A binder for this site on the lactose-specific EIIA component of the Lactobacillus PTS system had to fit a chemically mixed helical surface, where aromatic and aliphatic side chains lie alongside histidines and charged groups. The problem was to shield nonpolar surface from water without leaving polar groups buried and unpaired.

Target sequence: MDLENQSKEQKIQLMAFEIISNSGDAFDYFYQSVEKAQNANFKEAEILQKKGNESLNKAHKSQTGLLVSETNKEDIPYSILMVHAQDHLTMAIFFGRMSKLFINLWKEIHKNE

Starting minibinder, 78 residues: MWAAIRRLLRKLADHPKQDSVELRRVLREFLARTERRLAALGDSPEAREARRELEEFASDLRENLRIIDEAEARKAAQ

This is the structural model for those sequences.
Amino acid sequence: MDLENQSKEQKIQLMAFEIISNSGDAFDYFYQSVEKAQNANFKEAEILQKKGNESLNKAHKSQTGLLVSETNKEDIPYSILMVHAQDHLTMAIFFGRMSKLFINLWKEIHKNE
Amino acid sequence: MWAAIRRLLRKLADHPKQDSVELRRVLREFLARTERRLAALGDSPEAREARRELEEFASDLRENLRIIDEAEARKAAQ
């Protein structure tokens, strides 16, 4: 068994899990930010939005680094792991965009109260 | 996850505010991305779980689009 291939496989797995982990963190921050806005805590909501965006940036940088270092040499197991990680990132990006729109709605509701 | 987003969206759809254009655009963008992803993923047994997750996401995006489209149709009929 080639120890260099094992190390490369471990690096790819680590990068994919970092994408998934940072995507999950971003989703959690965005969800919390909407909860804060529902309670009119808009300063805290903005802080949580910033943290969510920072987690997204980390996940995106890991995705970019993985794509640059990955070749088409090993398409089977690492392609599927990458698809899984990329899907989690996409879902977090989606909710980040939606959460900002939801916060704007809560700001309008509380202004009119 | 998806139920929480749908609950928040329904609250938005009940308001007269006009952010529906941006909400629909974002939903359409991610539905198109998800459909392209599904088409590229193929039918292999190794991709089965990823395919299931993407199909669930696409289904939720379509349901959210239906909610927004109905709300906009009601507003346009006034």
């Amino acid at each position: 068994m080639d120890l260099e291939n094992q190390s490369k496989e471990q690096k790819i797995q680590l990068m994919a899990f970092e994408i998934i982990s940072n995507s999950g963190d971003a989703f959690d921050y965005f969800y919390q930010s909407v909860e804060k806005a529902q309670n009119a805590n808009f300063k805290e909501a903005e802080i949580l939005q910033k943290k969510g965006n920072e987690s997204l940036n980390k996940a995106h940088k890991s995705q970019t680094g993985l794509l640059v270092s990955e070749t088409n040499k090993e398409d089977i197991p690492y392609s599927i792991l990458m698809v899984h990680a990329q899907d989690h990132l996409t879902m977090a990006i989606f909710f980040g965009r939606m959460s900002k729109l939801f916060i704007n709605l809560w700001k309008e509701i509380h202004k009119n109260e | 996850m998806w139920a929480a987003i749908r609950r928040l969206l329904r609250k938005l759809a009940d308001h007269p505010k006009q952010d529906s254009v941006e909400l629909r655009r974002v939903l359409r963008e991610f539905l198109a991305r998800t459909e392209r992803r599904l088409a590229a993923l193929g039918d292999s047994p190794e991709a089965r779980e990823a395919r299931r997750e993407l199909e669930e996401f696409a289904s939720d995006l379509r349901e959210n689009l239906r909610i927004i489209d109905e709300a906009e149709a009601r507003k346009a009929a006034q």

All structures and outcomes were computed from predicted models of the interface, and none was measured. Each mutant was compared with the parent, the best design up to that point. Changes always refer to the binder, and target residues are identified as such.

## Mutant 1: H15R

H15R replaced a loop histidine that rested against target I109. The mutant was a far poorer predicted binder and could not be placed reliably on the target. Arginine's length or positive charge may have suited this nonpolar spot badly, but no dependable contacts were available to confirm that.

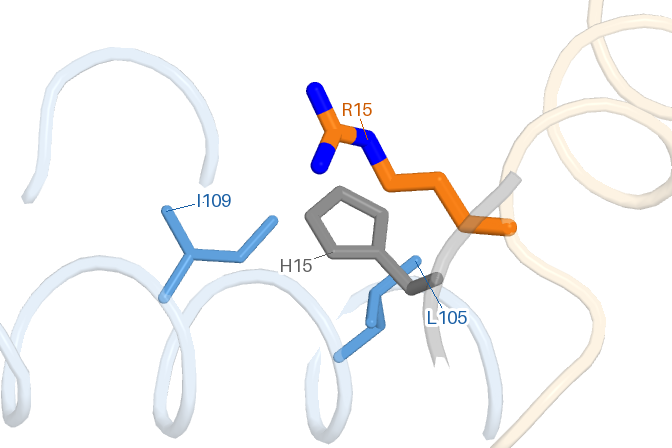
H15R laid onto the parent's pose, with the old side chain gray, the new one orange and target L105 and I109 blue. Only one of the repeated predictions is pictured each time, with dashes for its possible hydrogen bonds; the text counts only contacts that most of the models share.

## Mutant 2: L54F

In helix 3, L54F changed a leucine lying against target D87. The modelled interface deteriorated sharply, leaving no trustworthy binding position. The larger, rigid ring may have been hard to accommodate, either against the target or among the binder's own helices.

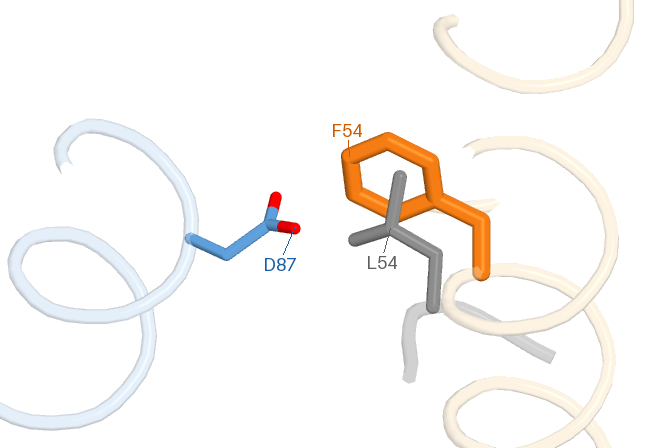
L54F beside target D87.

## Mutant 3: T34A

T34A shortened a helix 2 residue that had no consistent contact with the target. This mutant was expected to be a stronger binder and became the parent. A34 also stayed clear of the target, while L8 lost contact with target F95 and E46 with target I80. These losses did not explain the gain. Alanine favors helices more than threonine does, so it may have steadied helix 2.

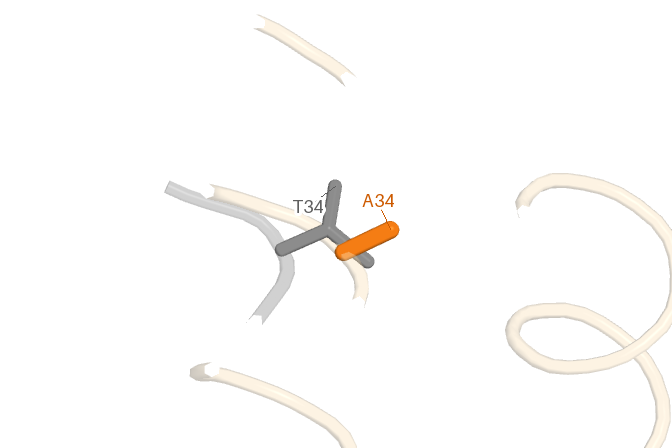
T34A, with no target residue near enough to be drawn.

## Mutant 4: L9E and E49S

L9E put a charge in helix 1 where leucine met target F102, and E49S shortened a helix 3 glutamate that grazed target H84. Predicted binding was much weaker, and the binder's placement became uncertain. The cost of burying a carboxylate against an aromatic ring was a plausible cause, although the two changes were not separated.

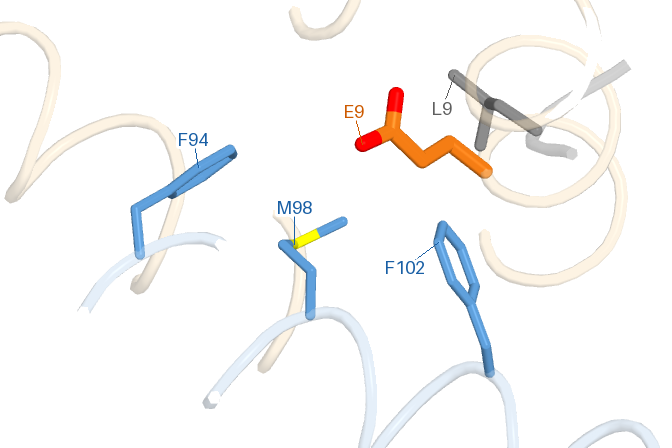
L9E with target F94, M98 and F102.

## Mutant 5: E49N and F57M

Both changes lay in helix 3, E49N at the fringe of target H84 and F57M where the ring sat against target M91 and F94. Together they gave a much poorer predicted binder. N49 had no lasting contact, and M57 only brushed target T90 and M91. W2 and L12 lost target F27 and W106, respectively, while E53 lost its hydrogen bond to target H88 and approached the like-charged target D87. Reduced aromatic packing may have contributed, but neither change was tested alone.

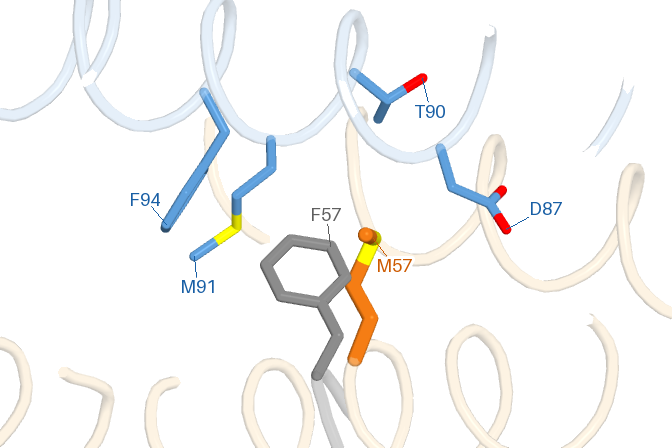
F57M with target D87, T90, M91 and F94.

## Mutant 6: E56Q

E56Q neutralized a helix 3 glutamate that made no regular contact with the target. The modelled interface deteriorated greatly. Q56 made no such contact either, so the contacts left this result unexplained.

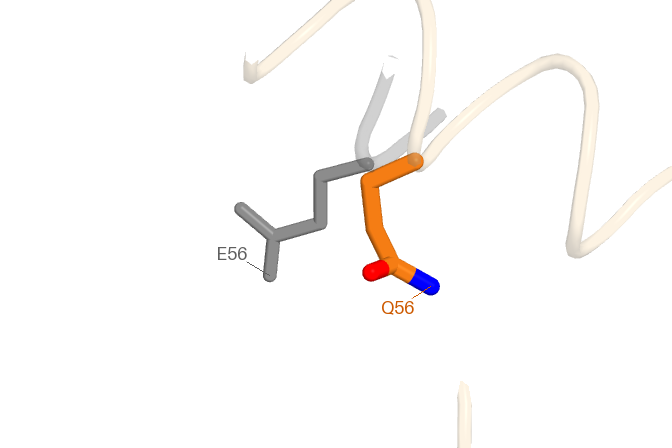
E56Q, with no target residue within drawing range.

## Mutant 7: L27I

L27I exchanged a helix 2 leucine, seated on target F94 and M98, for its isomer. Predicted binding was essentially unchanged, and the parent was kept. I27 held the same partners, K11 gained a hydrogen bond to target Q38, and W2 lost target F94. Either branched hydrocarbon apparently fitted here.

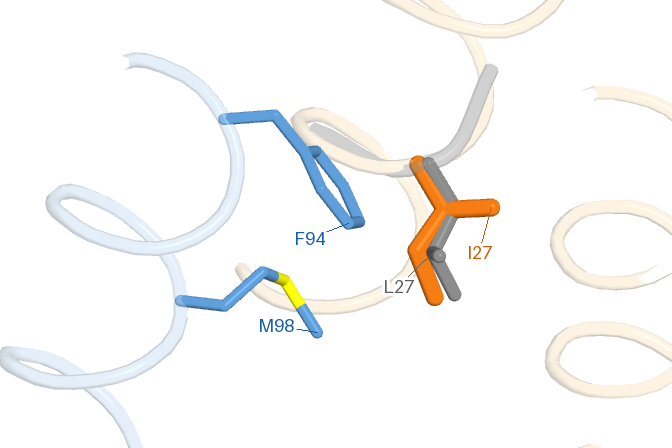
L27I against target F94 and M98.

## Mutant 8: Q18F

In the loop after helix 1, Q18F replaced a glutamine that leaned on target L105. The modelled interface improved, and the change was carried forward with T34A. F18 had the same partner, suggesting that a nonpolar ring matched the leucine surface better than a polar amide did.

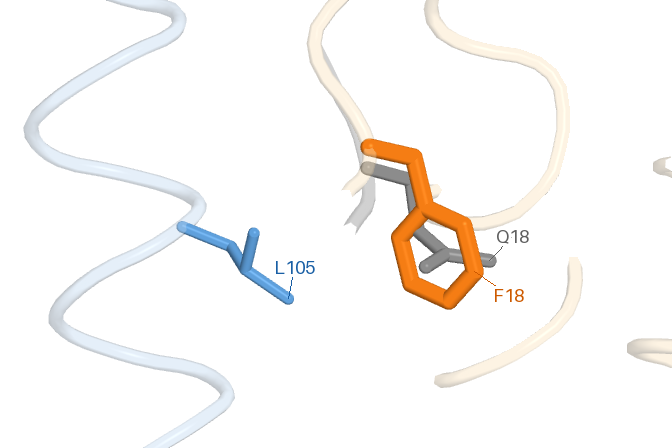
Q18F beside target L105.

## Mutant 9: A4E

A4E introduced an acid in helix 1 where alanine touched target Y31. The mutant was expected to bind about as well as the parent and was not retained. E4 still met target Y31, I5 gained target M98, H15 gained target W106, and V26 traded target M98 for L101. Glutamate may have laid its methylene groups on the ring while keeping its charge in water.

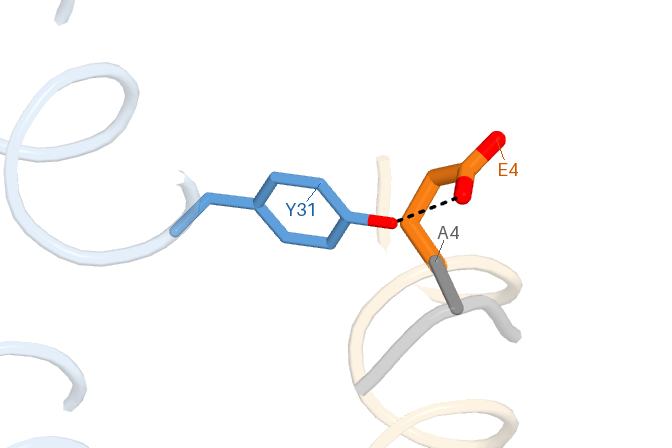
A4E beside target Y31.

## Mutant 10: L41M

L41M altered a loop leucine in marginal contact with target I80 and V83. The modelled interface neither improved nor deteriorated, so the parent stood. M41 only skimmed target V83 and D87, and was probably too peripheral for this conservative exchange to matter.

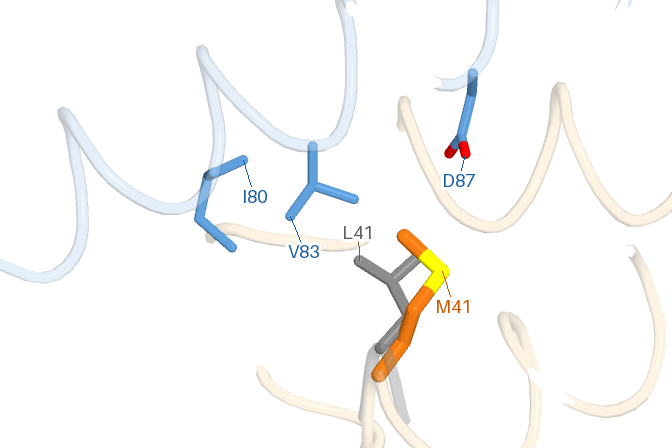
L41M with target I80, V83 and D87.

## Mutant 11: R33N

R33N removed a helix 2 arginine that just reached target T90. The result was a comparable predicted binder, which was not adopted. N33 touched the same threonine just as lightly, suggesting that little depended on length or charge here.

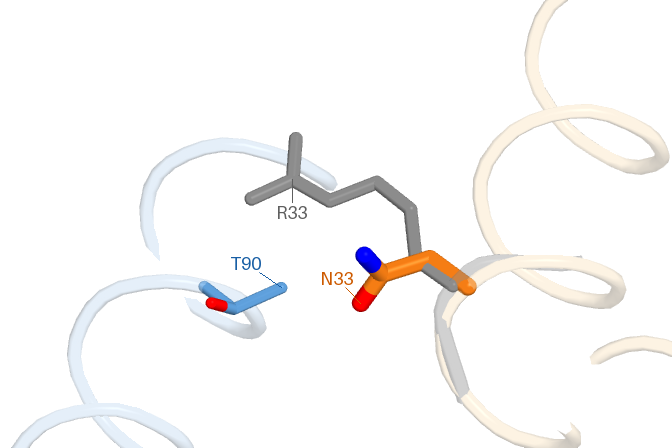
R33N near target T90.

## Mutant 12: D19I

D19I replaced a loop aspartate at the edge of target L105. Expected binding stayed level, and D19 was kept. Isoleucine likewise made only glancing contact with that leucine, so it probably buried little of its nonpolar surface.

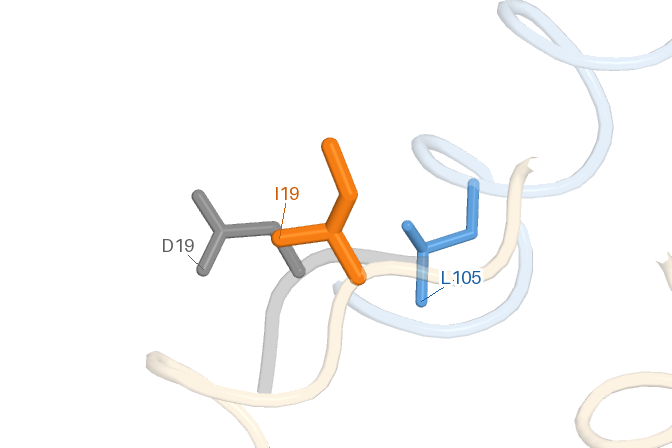
D19I near target L105.

## Mutant 13: L27I and E53L

L27I, at the contact with target F94 and M98, was combined with E53L in helix 3. E53 had lain against target H84 and hydrogen-bonded to target H84 and H88. The double mutant was a better predicted binder, and both changes entered the parent.

I27 kept its partners, and L53 settled against target V83, H84 and D87. M1, H15 and V26 gained target M91, W106 and L101, respectively. W2 lost target F27, F30 lost target T90, and the salt bridge from R37 to target D87 disappeared. Because L27I alone had been neutral in an earlier parent, E53L was the likelier contributor, perhaps by removing a negative charge near target D87.

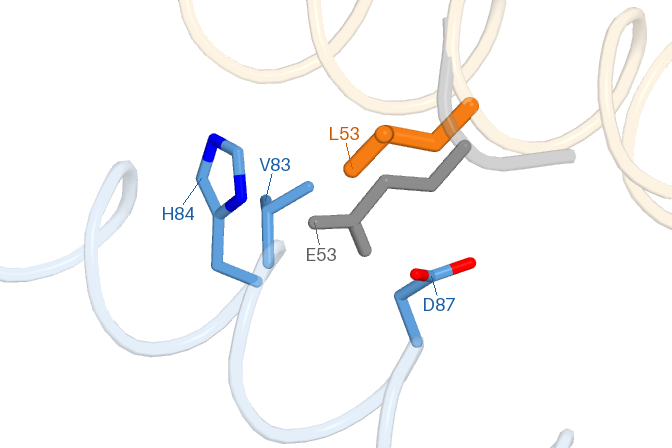
E53L with target V83, H84 and D87, the old binder laid onto the new pose.

## Mutant 14: L8Q

L8Q placed an amide in helix 1 where leucine nestled among target Y31, V34, F95 and F102. This mutant was expected to be a weaker binder. Q8 kept target V34 and F102 and hydrogen-bonded to target Q38 and W106, but lost the other aromatic partners. Contacts elsewhere were also rearranged, with K11 replacing H15 against target W106. The new hydrogen bonds apparently did not repay the loss of nonpolar packing.

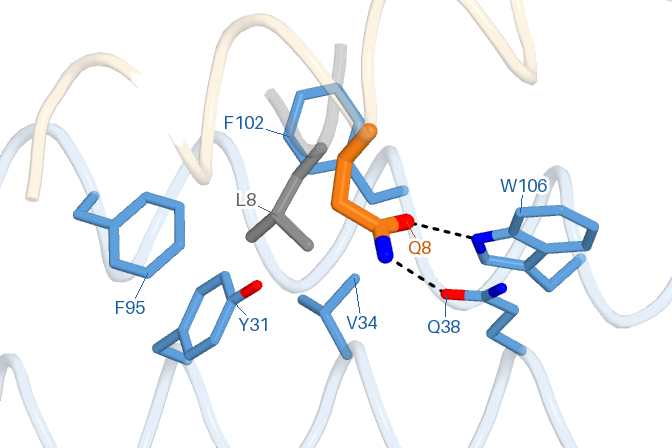
L8Q among target Y31, V34, Q38, F95, F102 and W106.

## Mutant 15: L23E

In helix 2, L23E replaced a leucine surrounded by target M98, L101, F102 and L105. The modelled interface deteriorated severely, and the binder shifted. E23 formed a salt bridge with target R97 and retained only M98 of its former target partners, while W2, L8 and L9 lost target F94, Y31 and F102, respectively. The carboxylate probably could not be buried in the original site, and new helix 1 contacts with target M91 and M98 did not compensate.

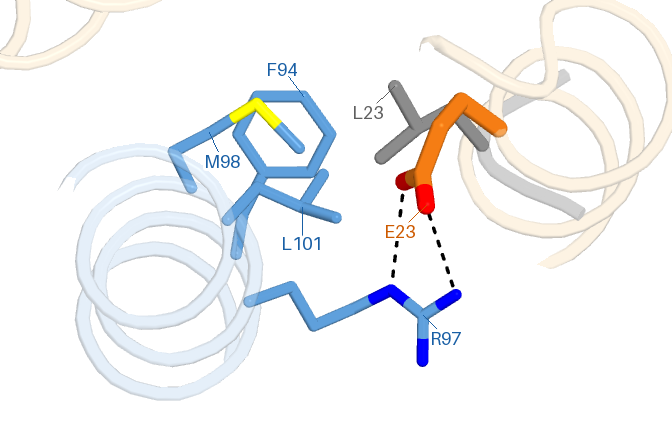
L23E with target F94, R97, M98 and L101, the old binder laid onto the new pose.

## Mutant 16: R37Q and L53K

R37Q replaced a helix 2 arginine hydrogen-bonded to target T90, and L53K replaced the leucine on target V83, H84 and D87. Predicted binding held steady, and the parent remained. Q37 had no persistent contact, K53 lay along target V83 and D87, and E49 no longer rested on target H84. Lysine's hydrocarbon stem may have stood in for leucine, with a charge compatible with the nearby aspartate.

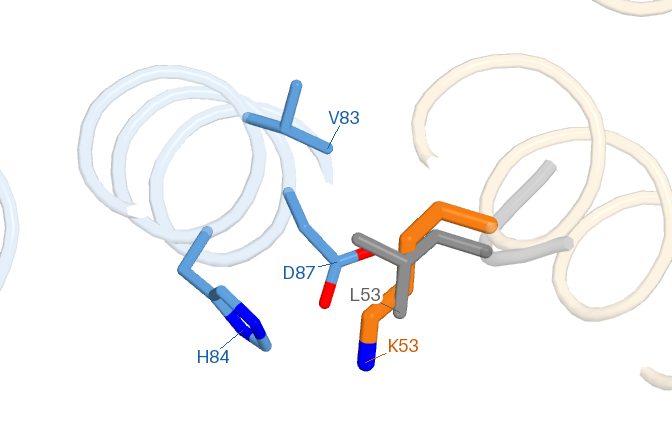
L53K with target V83, H84 and D87.

## Mutant 17: H15E

H15E changed the loop histidine, which now touched target W106 and I109. The mutant was neither a better nor a poorer predicted binder and was set aside. E15 kept both partners. Neither a ring nor a neutral side chain seemed essential, so arginine's effect in the starting design more likely reflected its size or the sign of its charge.

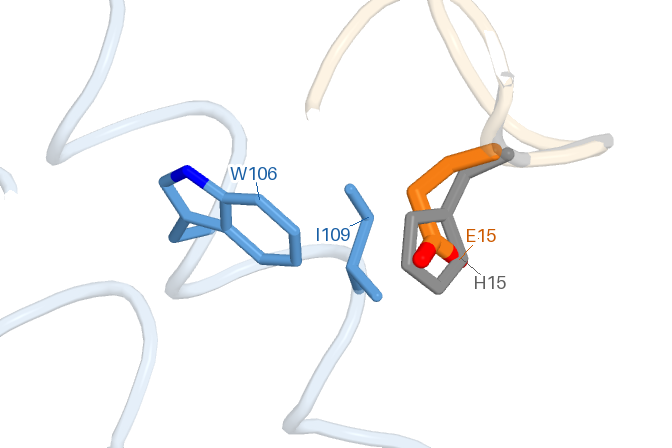
H15E against target W106 and I109.

## Mutant 18: K17R and L53I

K17R altered a loop lysine next to target N112, and L53I altered the leucine on target V83, H84 and D87. The modelled interface was about as good as before, and neither change was kept. R17 stayed against target N112 and added a hydrogen bond to the backbone of target I109. I53 retained target H84 and D87, but both it and E49 lost target V83, and R37 lost its hydrogen bond to target T90. The gain and losses may have offset each other.

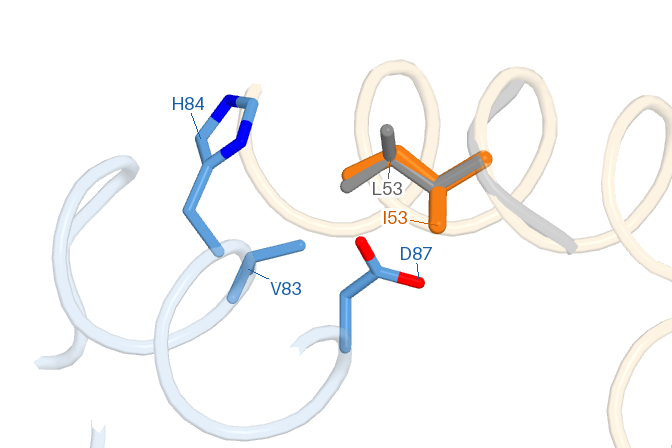
L53I with target V83, H84 and D87.

## The final design

The best design was mutant 13, which carried Q18F, L27I, T34A and E53L. It was a far better predicted binder than the starting design, and its interface was modelled with confidence.

Final sequence: MWAAIRRLLRKLADHPKFDSVELRRVIREFLARAERRLAALGDSPEAREARRLLEEFASDLRENLRIIDEAEARKAAQ

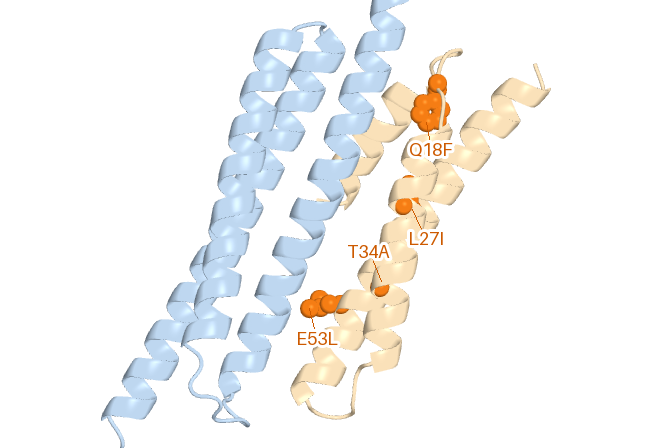
The final complex, with the target pale blue, the binder pale orange and side chains that differ from the start as orange spheres.

## What the predictions favored

The predictions favored a nonpolar core, with binder I5, L8, L9 and L12 covering the aromatic surface around target F95 and F102, and L23, V26, I27, F30 and F57 covering the region around target F94 and M98. Leucine was preferred at binder positions 8 and 23, and either leucine or isoleucine served at 27. The case for keeping L9 and F57 rested on double mutants.

Toward the edges, the models favored phenylalanine at binder position 18 against target L105 and alanine at 34 within helix 2. Position 53, near target D87, appeared best without an acid: leucine served there, as did lysine or isoleucine alongside other changes. Binder E29 kept its salt bridge to target R97 but was never varied, while binder positions 4, 19, 33 and 41 tolerated the substitutions tried.

The predictions argued against polar or acidic side chains in the core, even when they formed new hydrogen bonds or a salt bridge. They also disfavored arginine at binder position 15, phenylalanine at 54 and, for reasons the contacts did not reveal, glutamine at 56.